How does an antibody grip a surface that offers plenty of charge and very little grease? The site here belongs to a ribosomal protein eL8/eL30/eS12/Gadd45 domain-containing protein from Candidatus Woesearchaeota. A helix presents glutamates beside an isoleucine, while nearby loops carry arginine, lysine, glutamine and tyrosine. Most of these side chains are comfortable in water, so a binder that covers them has to make up for the water it displaces.

The target sequence is: MKKAGAKGIKAEKIKEYLDQRRLVIGTDRTISSLKRGRLEAVFITTNTPERVIKDIRHYAGISNAKVVPLKIPNEEFGIVCKKQYPISVAGVVKA

The starting binder is an antibody Fv: VH: QVQLQQSGAELVKPGASVKLSCKASGYTFTSYFLNWVRQRPEQGLEWIGWIYPKRGLTQYNEKFKGKATLTTDTSSSTAYMQLSRLTSEDSAVYFCARVDSTGVLLYWGQGTLVTVSA VL: DIVMTQSPATLSVTPGDRVSLSCRASQSIDDDLHWYQQKSHESPRLLIKYATELLSGIPSRFSGSGSGSDFTLSINSVEPEDVGVYYCQNDDSGPLTFGAGTKLELK

Backbone model:
């Protein structure tokens, strides 16, 4: 896993995680997976709601997962993830 | 109430192009992805691609790259699909369909029959 | 591309029958599976999204189950109006793909 948090992560890497079937999409599914210790990283977007960001950082801290802020809004992240809806949060399943 | 009104049937010769339209009403046209789906006799449903009018972005099924071109006119809330270099294999009913907020095809147009005949 | 395989191709039923329609994905698609009904000369109608979520306005005799690669649409008491073709559709990744359909007809 590249640790490119503050500089962002390239869309190519996100698509690679999709192809590997390692991407968990959506706030509820990501938080559930975080609580179970299944994730190594969590992506948030420029417009992820603050209350969601707080929950993500809390559970990621407990499970020692990295929180990676993306430089794109949830609308664009949805397109990168090949979904036809906005995605505010996604997680990367441990290898 | 969401409606997708598609253009009328087309009868065309091989090698020609046709431009199908899908006029949307009852929602904010730019806020939802719009998909196109082909139904050939006895071959079921095939996804052609989507267009996101807010960003002018498209994604195509690889099978239809070079065959289909998706565009929109946001001022008229109308989506278009141009099909080029038509052959008899392109004879089908073509649907436009809008996703719901979870990305699932919920609202469908009535379909446009395209018949390619020499 | 993910291939969606539906069986049987045709199902002949009597009103009141309990029926199950099978859809199998060529690889795991989690719950990214949707079911449509298409009646003669009509557009497809969404019945169930994400494998199990019955759409508002769809009769409760319809239900969906499964996850991963094996999915089932059930009708617990078939009515004559249910005649038509049922399609499953993958929405996981790559191109959206549909099964070939199961035709439900009356005996």

All structures here are modeled, and the effects on binding are estimates that no experiment has checked. H: and L: mark the antibody's heavy and light chains, and residues without a prefix belong to the target. Numbering runs sequentially along each chain. In each round, a script applies mutations to the running best.

In the starting model, the heavy chain surrounds the target's Q84: H:N35 makes a hydrogen bond to it, while H:F33, H:W50 and H:V99 press against it. On the helix, H:F33, H:Y52 and H:L57 cover I79, H:Y52 and H:K54 engage E75, and H:R55 pairs with E76. The light chain faces the basic residues, with salt bridges from L:D30 and L:D92 to R21 and from L:D32 to K83. Backbone hydrogen bonds also link L:S28 to R21 and L:D91 to K83.

Round 1 introduces H:Y52F/H:R55L in CDR-H2, and the pair is predicted to improve binding. Without the tyrosine hydroxyl, H:F52 has no hydrogen bond to E75; it still rests against that glutamate but no longer against I79. H:L55 gives up the arginine's salt bridge and only grazes E76 and I79. Meanwhile, H:W50 takes over from H:L57 against I79. The lost polar bonds may have been worth less than the cost of pulling their partners out of water, though neither mutation can be credited alone. This becomes the running best.

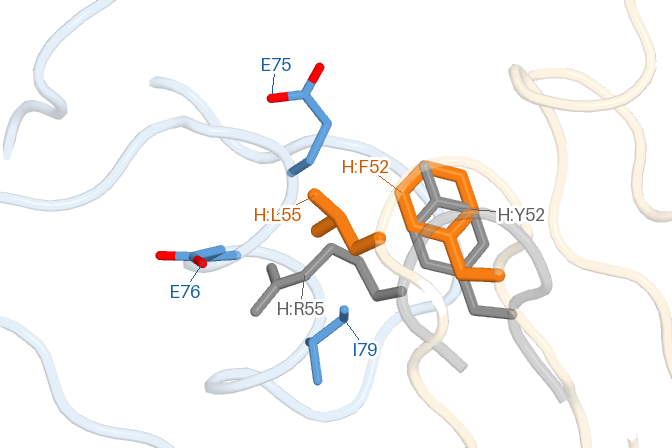
H:Y52F/H:R55L beside the target's E75, E76 and I79, with old side chains in gray, new ones in orange and target residues in blue. Only one of the repeated predictions is pictured each time, with dashes for its possible hydrogen bonds; the discussion ignores those that don't recur across predictions.

Round 2 makes H:S101K in CDR-H3, which is expected to enhance affinity. Serine and lysine both sit at the fringe of Y85, so direct contacts do not explain the gain. A longer-range effect of the added positive charge is one possibility. The lysine is carried forward.

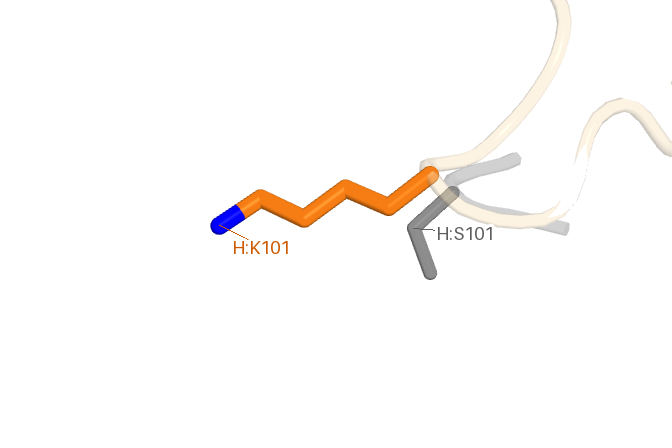
H:S101K, with no target residue near enough to be drawn.

In round 3, H:Q59H/H:G103R is predicted to impair binding severely. H:Q59 has no lasting contact with the target, whereas H:G103 lies just within reach of Q84 and Y85. The mutant cannot be placed reliably on the target, so its contacts are unknown. Replacing the smallest residue with a long, charged one could crowd the area around Q84, but the histidine may share the blame. Both are discarded.

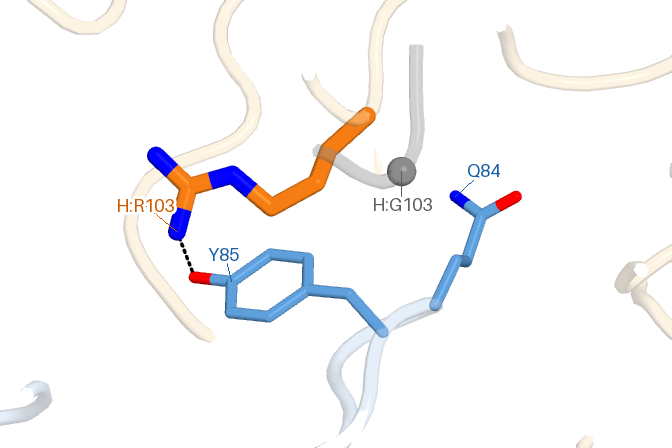
H:G103R with the target's Q84 and Y85.

Round 4 tries H:L55I, and the result is inferior by the score. Like leucine, isoleucine only brushes E76 and I79. The differences appear nearby, where H:L57 returns to I79 and H:K54 stops lying against E75. Isoleucine branches closer to the backbone and might nudge the loop into a less favorable shape, though the contacts do not establish that. H:L55 stays.

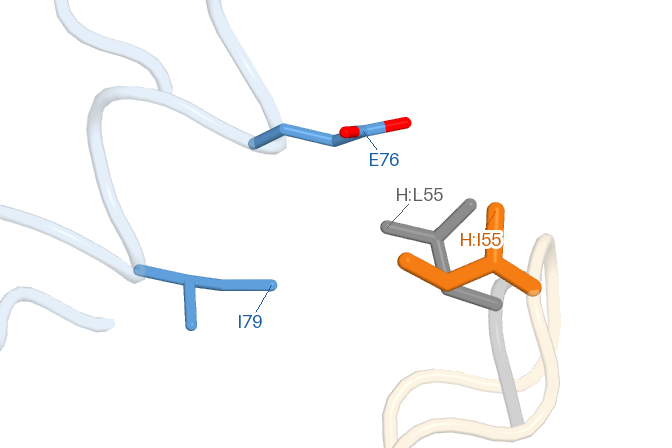
H:L55I next to the target's E76 and I79.

Round 5 combines H:L55Y/H:V99T, which is expected to reduce affinity sharply. The tyrosine makes fuller contact than leucine, lying against E75 and E76 and forming a hydrogen bond to E75, but H:K54 loses its packing there. H:T99 meets Q84 as the valine does, with a hydroxyl in place of a methyl group. The ring may displace a useful neighbor, or the hydroxyl may be poorly satisfied beside Q84; this round cannot separate the two. The running best is unchanged.

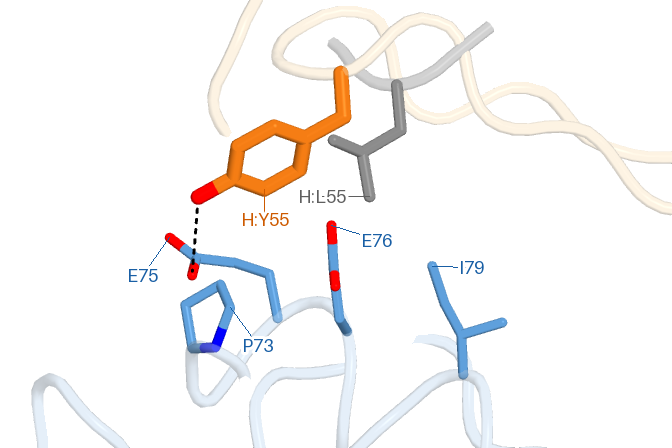
H:L55Y among the target's P73, E75, E76 and I79.

Round 6 brings L:S93T in CDR-L3, a mutation predicted to be harmless but of no clear benefit. The serine has only a glancing contact with K82, while threonine, with its extra methyl group, settles against the target's L18. That small nonpolar contact apparently adds little in this setting, and the mutation is not kept.

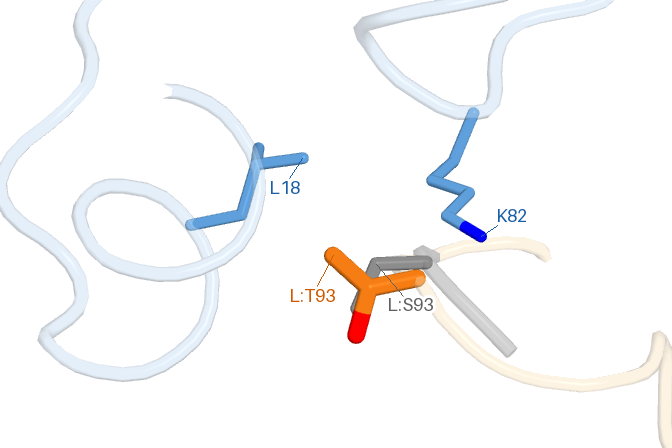
L:S93T with the target's L18 and K82.

In round 7, L:D92S/L:S93G leaves predicted binding about where it was. L:D92 has a salt bridge to R21 and, in the running best, a backbone hydrogen bond to K83. Serine retains only a faint touch on K83, and L:G93 remains at the edge of K82. The bridge may be dispensable because L:D30 also pairs with R21, although the glycine could be offsetting a loss. Neither mutation is adopted.

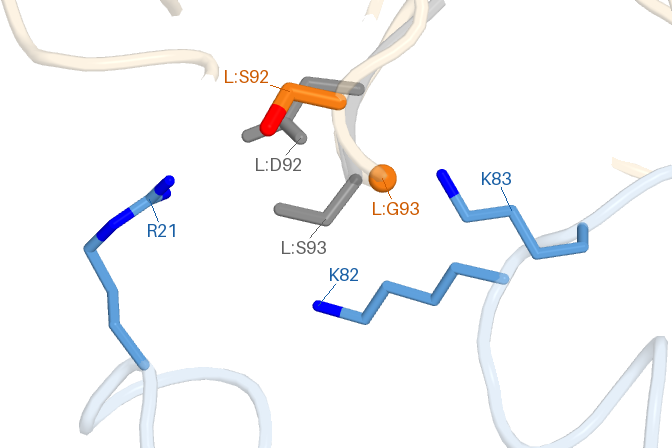
L:D92S/L:S93G near the target's R21, K82 and K83.

Round 8 tests H:L57K/L:S93T, and this design is superior by the score. Where H:L57 hardly reaches I79, the lysine lies along it and forms a salt bridge with E76. Lysine suits such a spot, since its hydrocarbon stem can cover a nonpolar residue while its charged tip finds an acid. L:T93 now fits against both the target's L18 and K82. Because the threonine alone makes little difference, the lysine probably supplies the gain, by itself or in cooperation with it. Both join the running best.

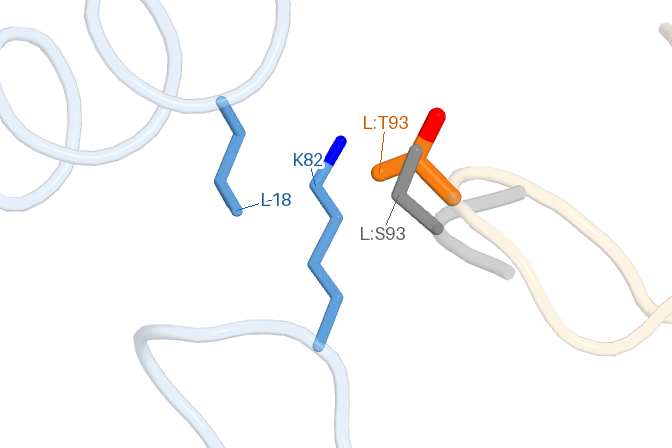
L:S93T alongside the target's L18 and K82.

Round 9 applies H:F52H/L:I29D, with no appreciable change in expected affinity. The smaller, more polar histidine loses the phenylalanine's hold on E75 and finds no stable replacement. L:D29 stays as marginal to R21 as the isoleucine, despite its complementary charge. H:K54 also loses its packing against E75, as does L:T93 against the target's L18. These contacts seem to matter little unless the mutations compensate for each other, which cautions against blaming earlier setbacks on H:K54 alone. The pair is set aside.

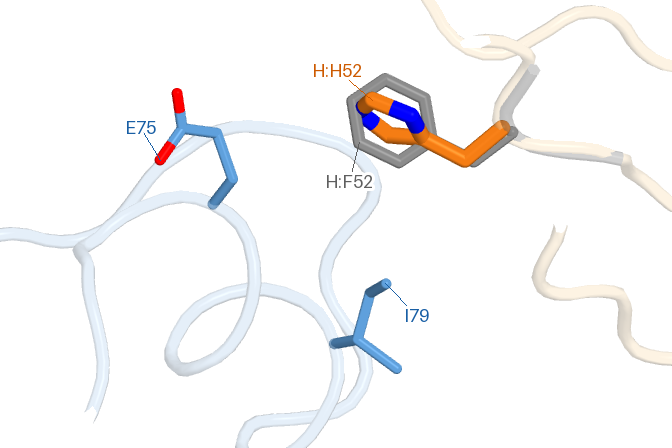
H:F52H with the target's E75 and I79.

In round 10, H:L55F/L:D92G is predicted to be harmful. H:L55 by now rests against E76, and phenylalanine spreads farther, across E75, E76 and I79. However, the salt bridge from H:K57 to E76 disappears. On the light chain, glycine gives up the bridge to R21 and only skims K83, while L:T93 leaves the target's L18. Since losing L:D92 is tolerated in round 7, crowding by the ring is a plausible cause, but glycine could also loosen CDR-L3. The running best stands.

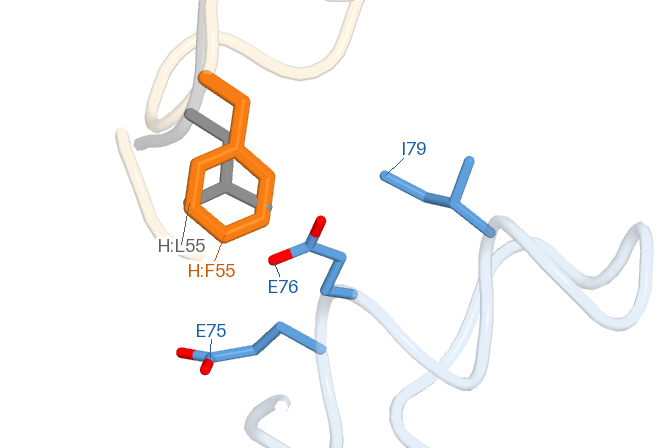
H:L55F beside the target's E75, E76 and I79.

Round 11 makes H:F33E in CDR-H1, which is expected to reduce affinity greatly. The phenylalanine spans I79 and Q84, connecting the helix and loop parts of the site. With glutamate there, modeling yields no trustworthy bound arrangement. A broad nonpolar face has been exchanged for a charge that is probably costly to bury, especially near an acidic helix. H:F33 is retained.

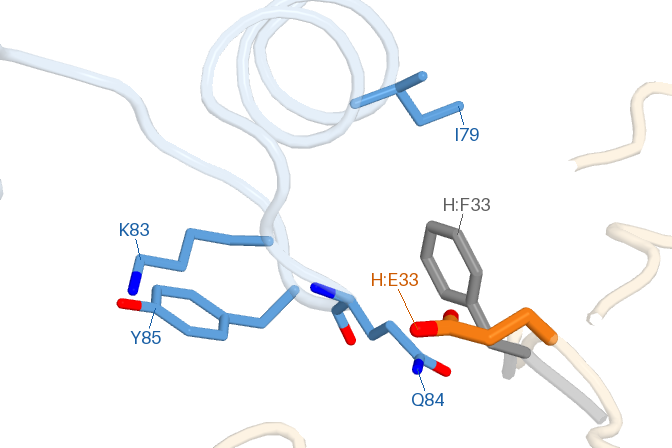
H:F33E laid onto the earlier design's pose, with the target's I79, K83, Q84 and Y85.

Round 12 introduces L:P95V in CDR-L3, and it is predicted to be helpful. Neither proline nor valine touches the target consistently, and the only contact change is that L:T93 comes away from the target's L18. That does not account for the improvement. Releasing proline's backbone constraint might let the loop settle differently, but this is conjecture. The valine enters the running best.

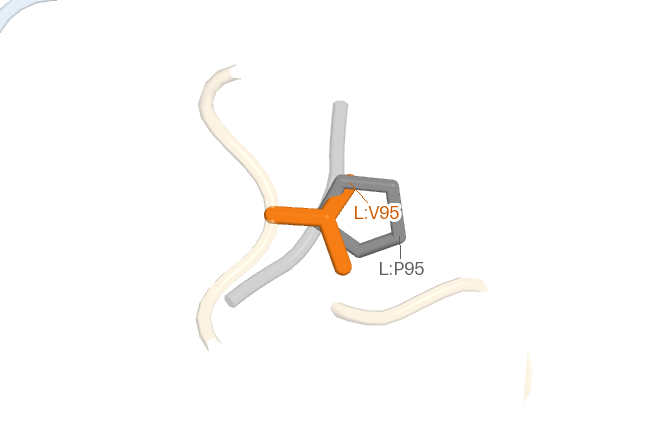
L:P95V, with no target residue close enough to appear.

In round 13, H:L106A/L:D30E comes out about level by the score. H:L106 has no steady contact with the target, and neither does the alanine. L:E30 keeps the aspartate's charge but is longer by a methylene group, and the salt bridge to R21 fades to a passing contact. As in round 7, R21 seems able to spare an acidic partner when another remains. These mutations are not carried forward.

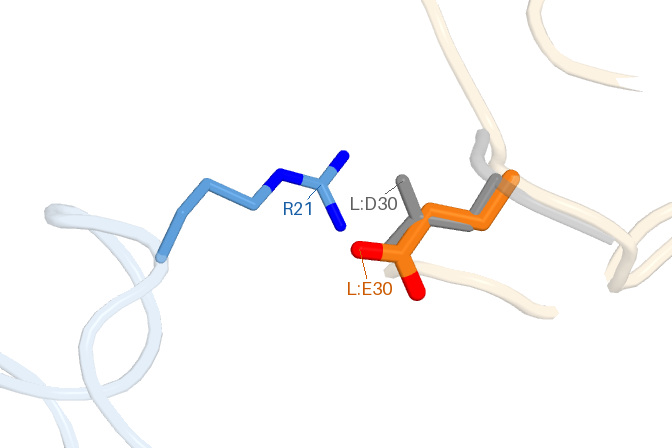
L:D30E and the target's R21.

Round 14 tries H:F33S, which is predicted to impair binding heavily. Serine is too short to replace the ring against I79 and Q84, and no dependable model of the complex emerges. Since a small neutral residue fails here just as an acidic one does, unwanted charge cannot be the whole explanation. The likelier common cause is loss of the large nonpolar surface, and the phenylalanine stays.

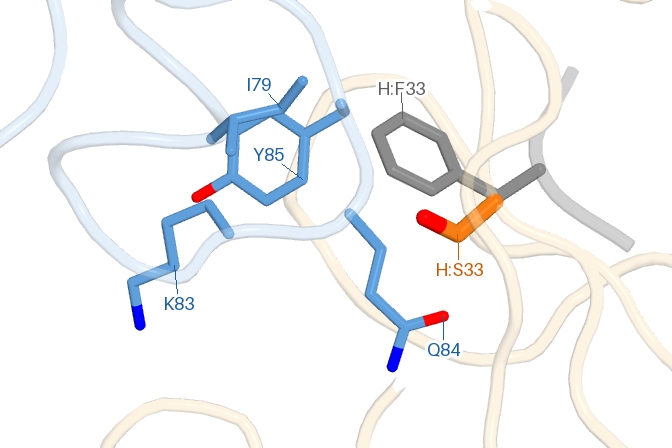
H:F33S with the target's I79, K83, Q84 and Y85.

Round 15 tests H:N35Y, and the variant is far inferior by the score. Asparagine's compact amide can both donate and accept hydrogen bonds, making it a natural partner for Q84. With tyrosine, the antibody's position on the target becomes uncertain. Tyrosine can form hydrogen bonds too, but its ring probably takes up the room that the glutamine needs. The mutation is rejected.

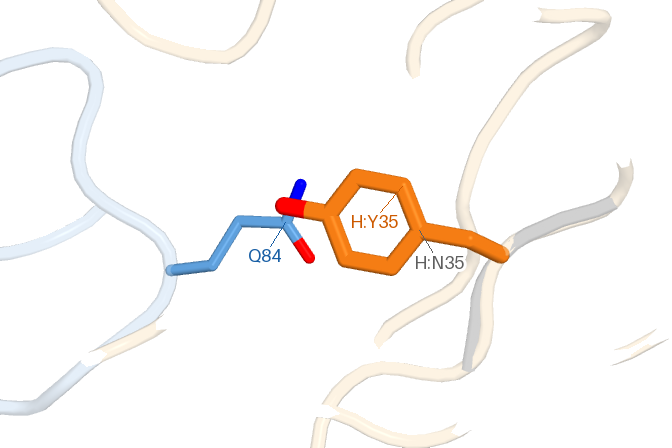
H:N35Y laid onto the earlier design's pose, beside the target's Q84.

In round 16, H:N35R/L:S28T is predicted to be very harmful. In the running best, H:N35 bonds to Q84 and L:S28 has a backbone hydrogen bond to R21; the mutant's placement is too uncertain to follow either. A backbone bond could well survive a change from serine to threonine, so suspicion falls on the arginine, which like tyrosine is much larger than asparagine. The threonine is not tested alone, however. Neither is kept.

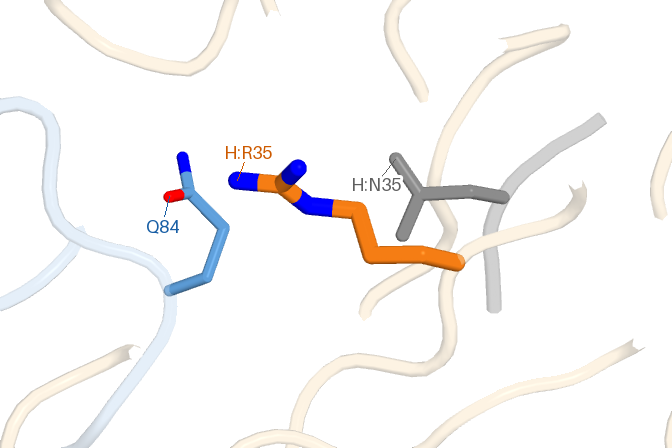
H:N35R with the target's Q84.

The overall best is the design from round 12, carrying H:Y52F/H:R55L/H:L57K/H:S101K/L:S93T/L:P95V. It is predicted to bind far better than the starting antibody, and its interface is modeled with confidence.

Its sequence is: VH: QVQLQQSGAELVKPGASVKLSCKASGYTFTSYFLNWVRQRPEQGLEWIGWIFPKLGKTQYNEKFKGKATLTTDTSSSTAYMQLSRLTSEDSAVYFCARVDKTGVLLYWGQGTLVTVSA VL: DIVMTQSPATLSVTPGDRVSLSCRASQSIDDDLHWYQQKSHESPRLLIKYATELLSGIPSRFSGSGSGSDFTLSINSVEPEDVGVYYCQNDDTGVLTFGAGTKLELK

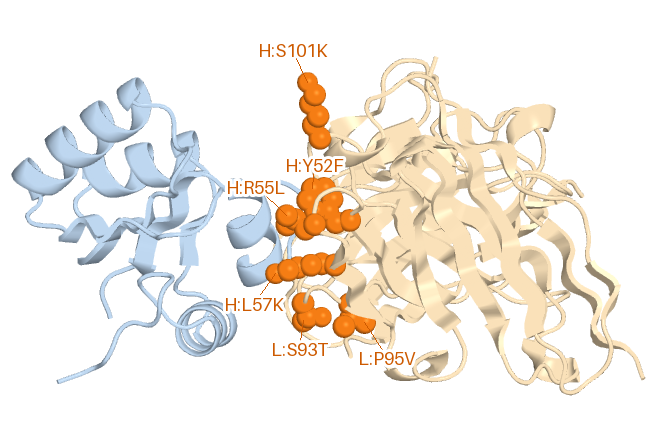
The whole final complex, with the target in pale blue, the binder in pale orange and side chains that differ from the start as orange spheres.

What the predictions favor most for this target is a close fit around Q84 and I79. That means a large nonpolar ring at H:F33 and a compact hydrogen-bonding side chain at H:N35, with H:W50 and H:V99 completing the enclosure. The tryptophan is never varied, so its role rests on contacts alone. H:V99 and the nearby H:G103 are safest left as they are, although each is changed only as part of a pair.

Along the acidic helix, the predictions favor moderate nonpolar bulk mixed with flexible positive charge: H:F52 and H:K54 at E75, leucine at H:L55 against E76, and H:K57 over I79. The bridge from H:K57 to E76 is absent from the final model, so its packing looks like the steadier feature. On the light chain, L:D32 pairs with K83, and L:D30 and L:D92 with R21, where either bridge appears expendable while the other acid remains. H:K101 and L:V95 are also favored, for reasons that direct contacts do not reveal.

The changes to avoid, according to these models, are a small or acidic replacement for H:F33, a bulky one for H:N35, and isoleucine in place of H:L55. Aromatic replacements for that leucine are suspect too: they touch more of the helix, yet both designs that contain one are predicted to bind less well.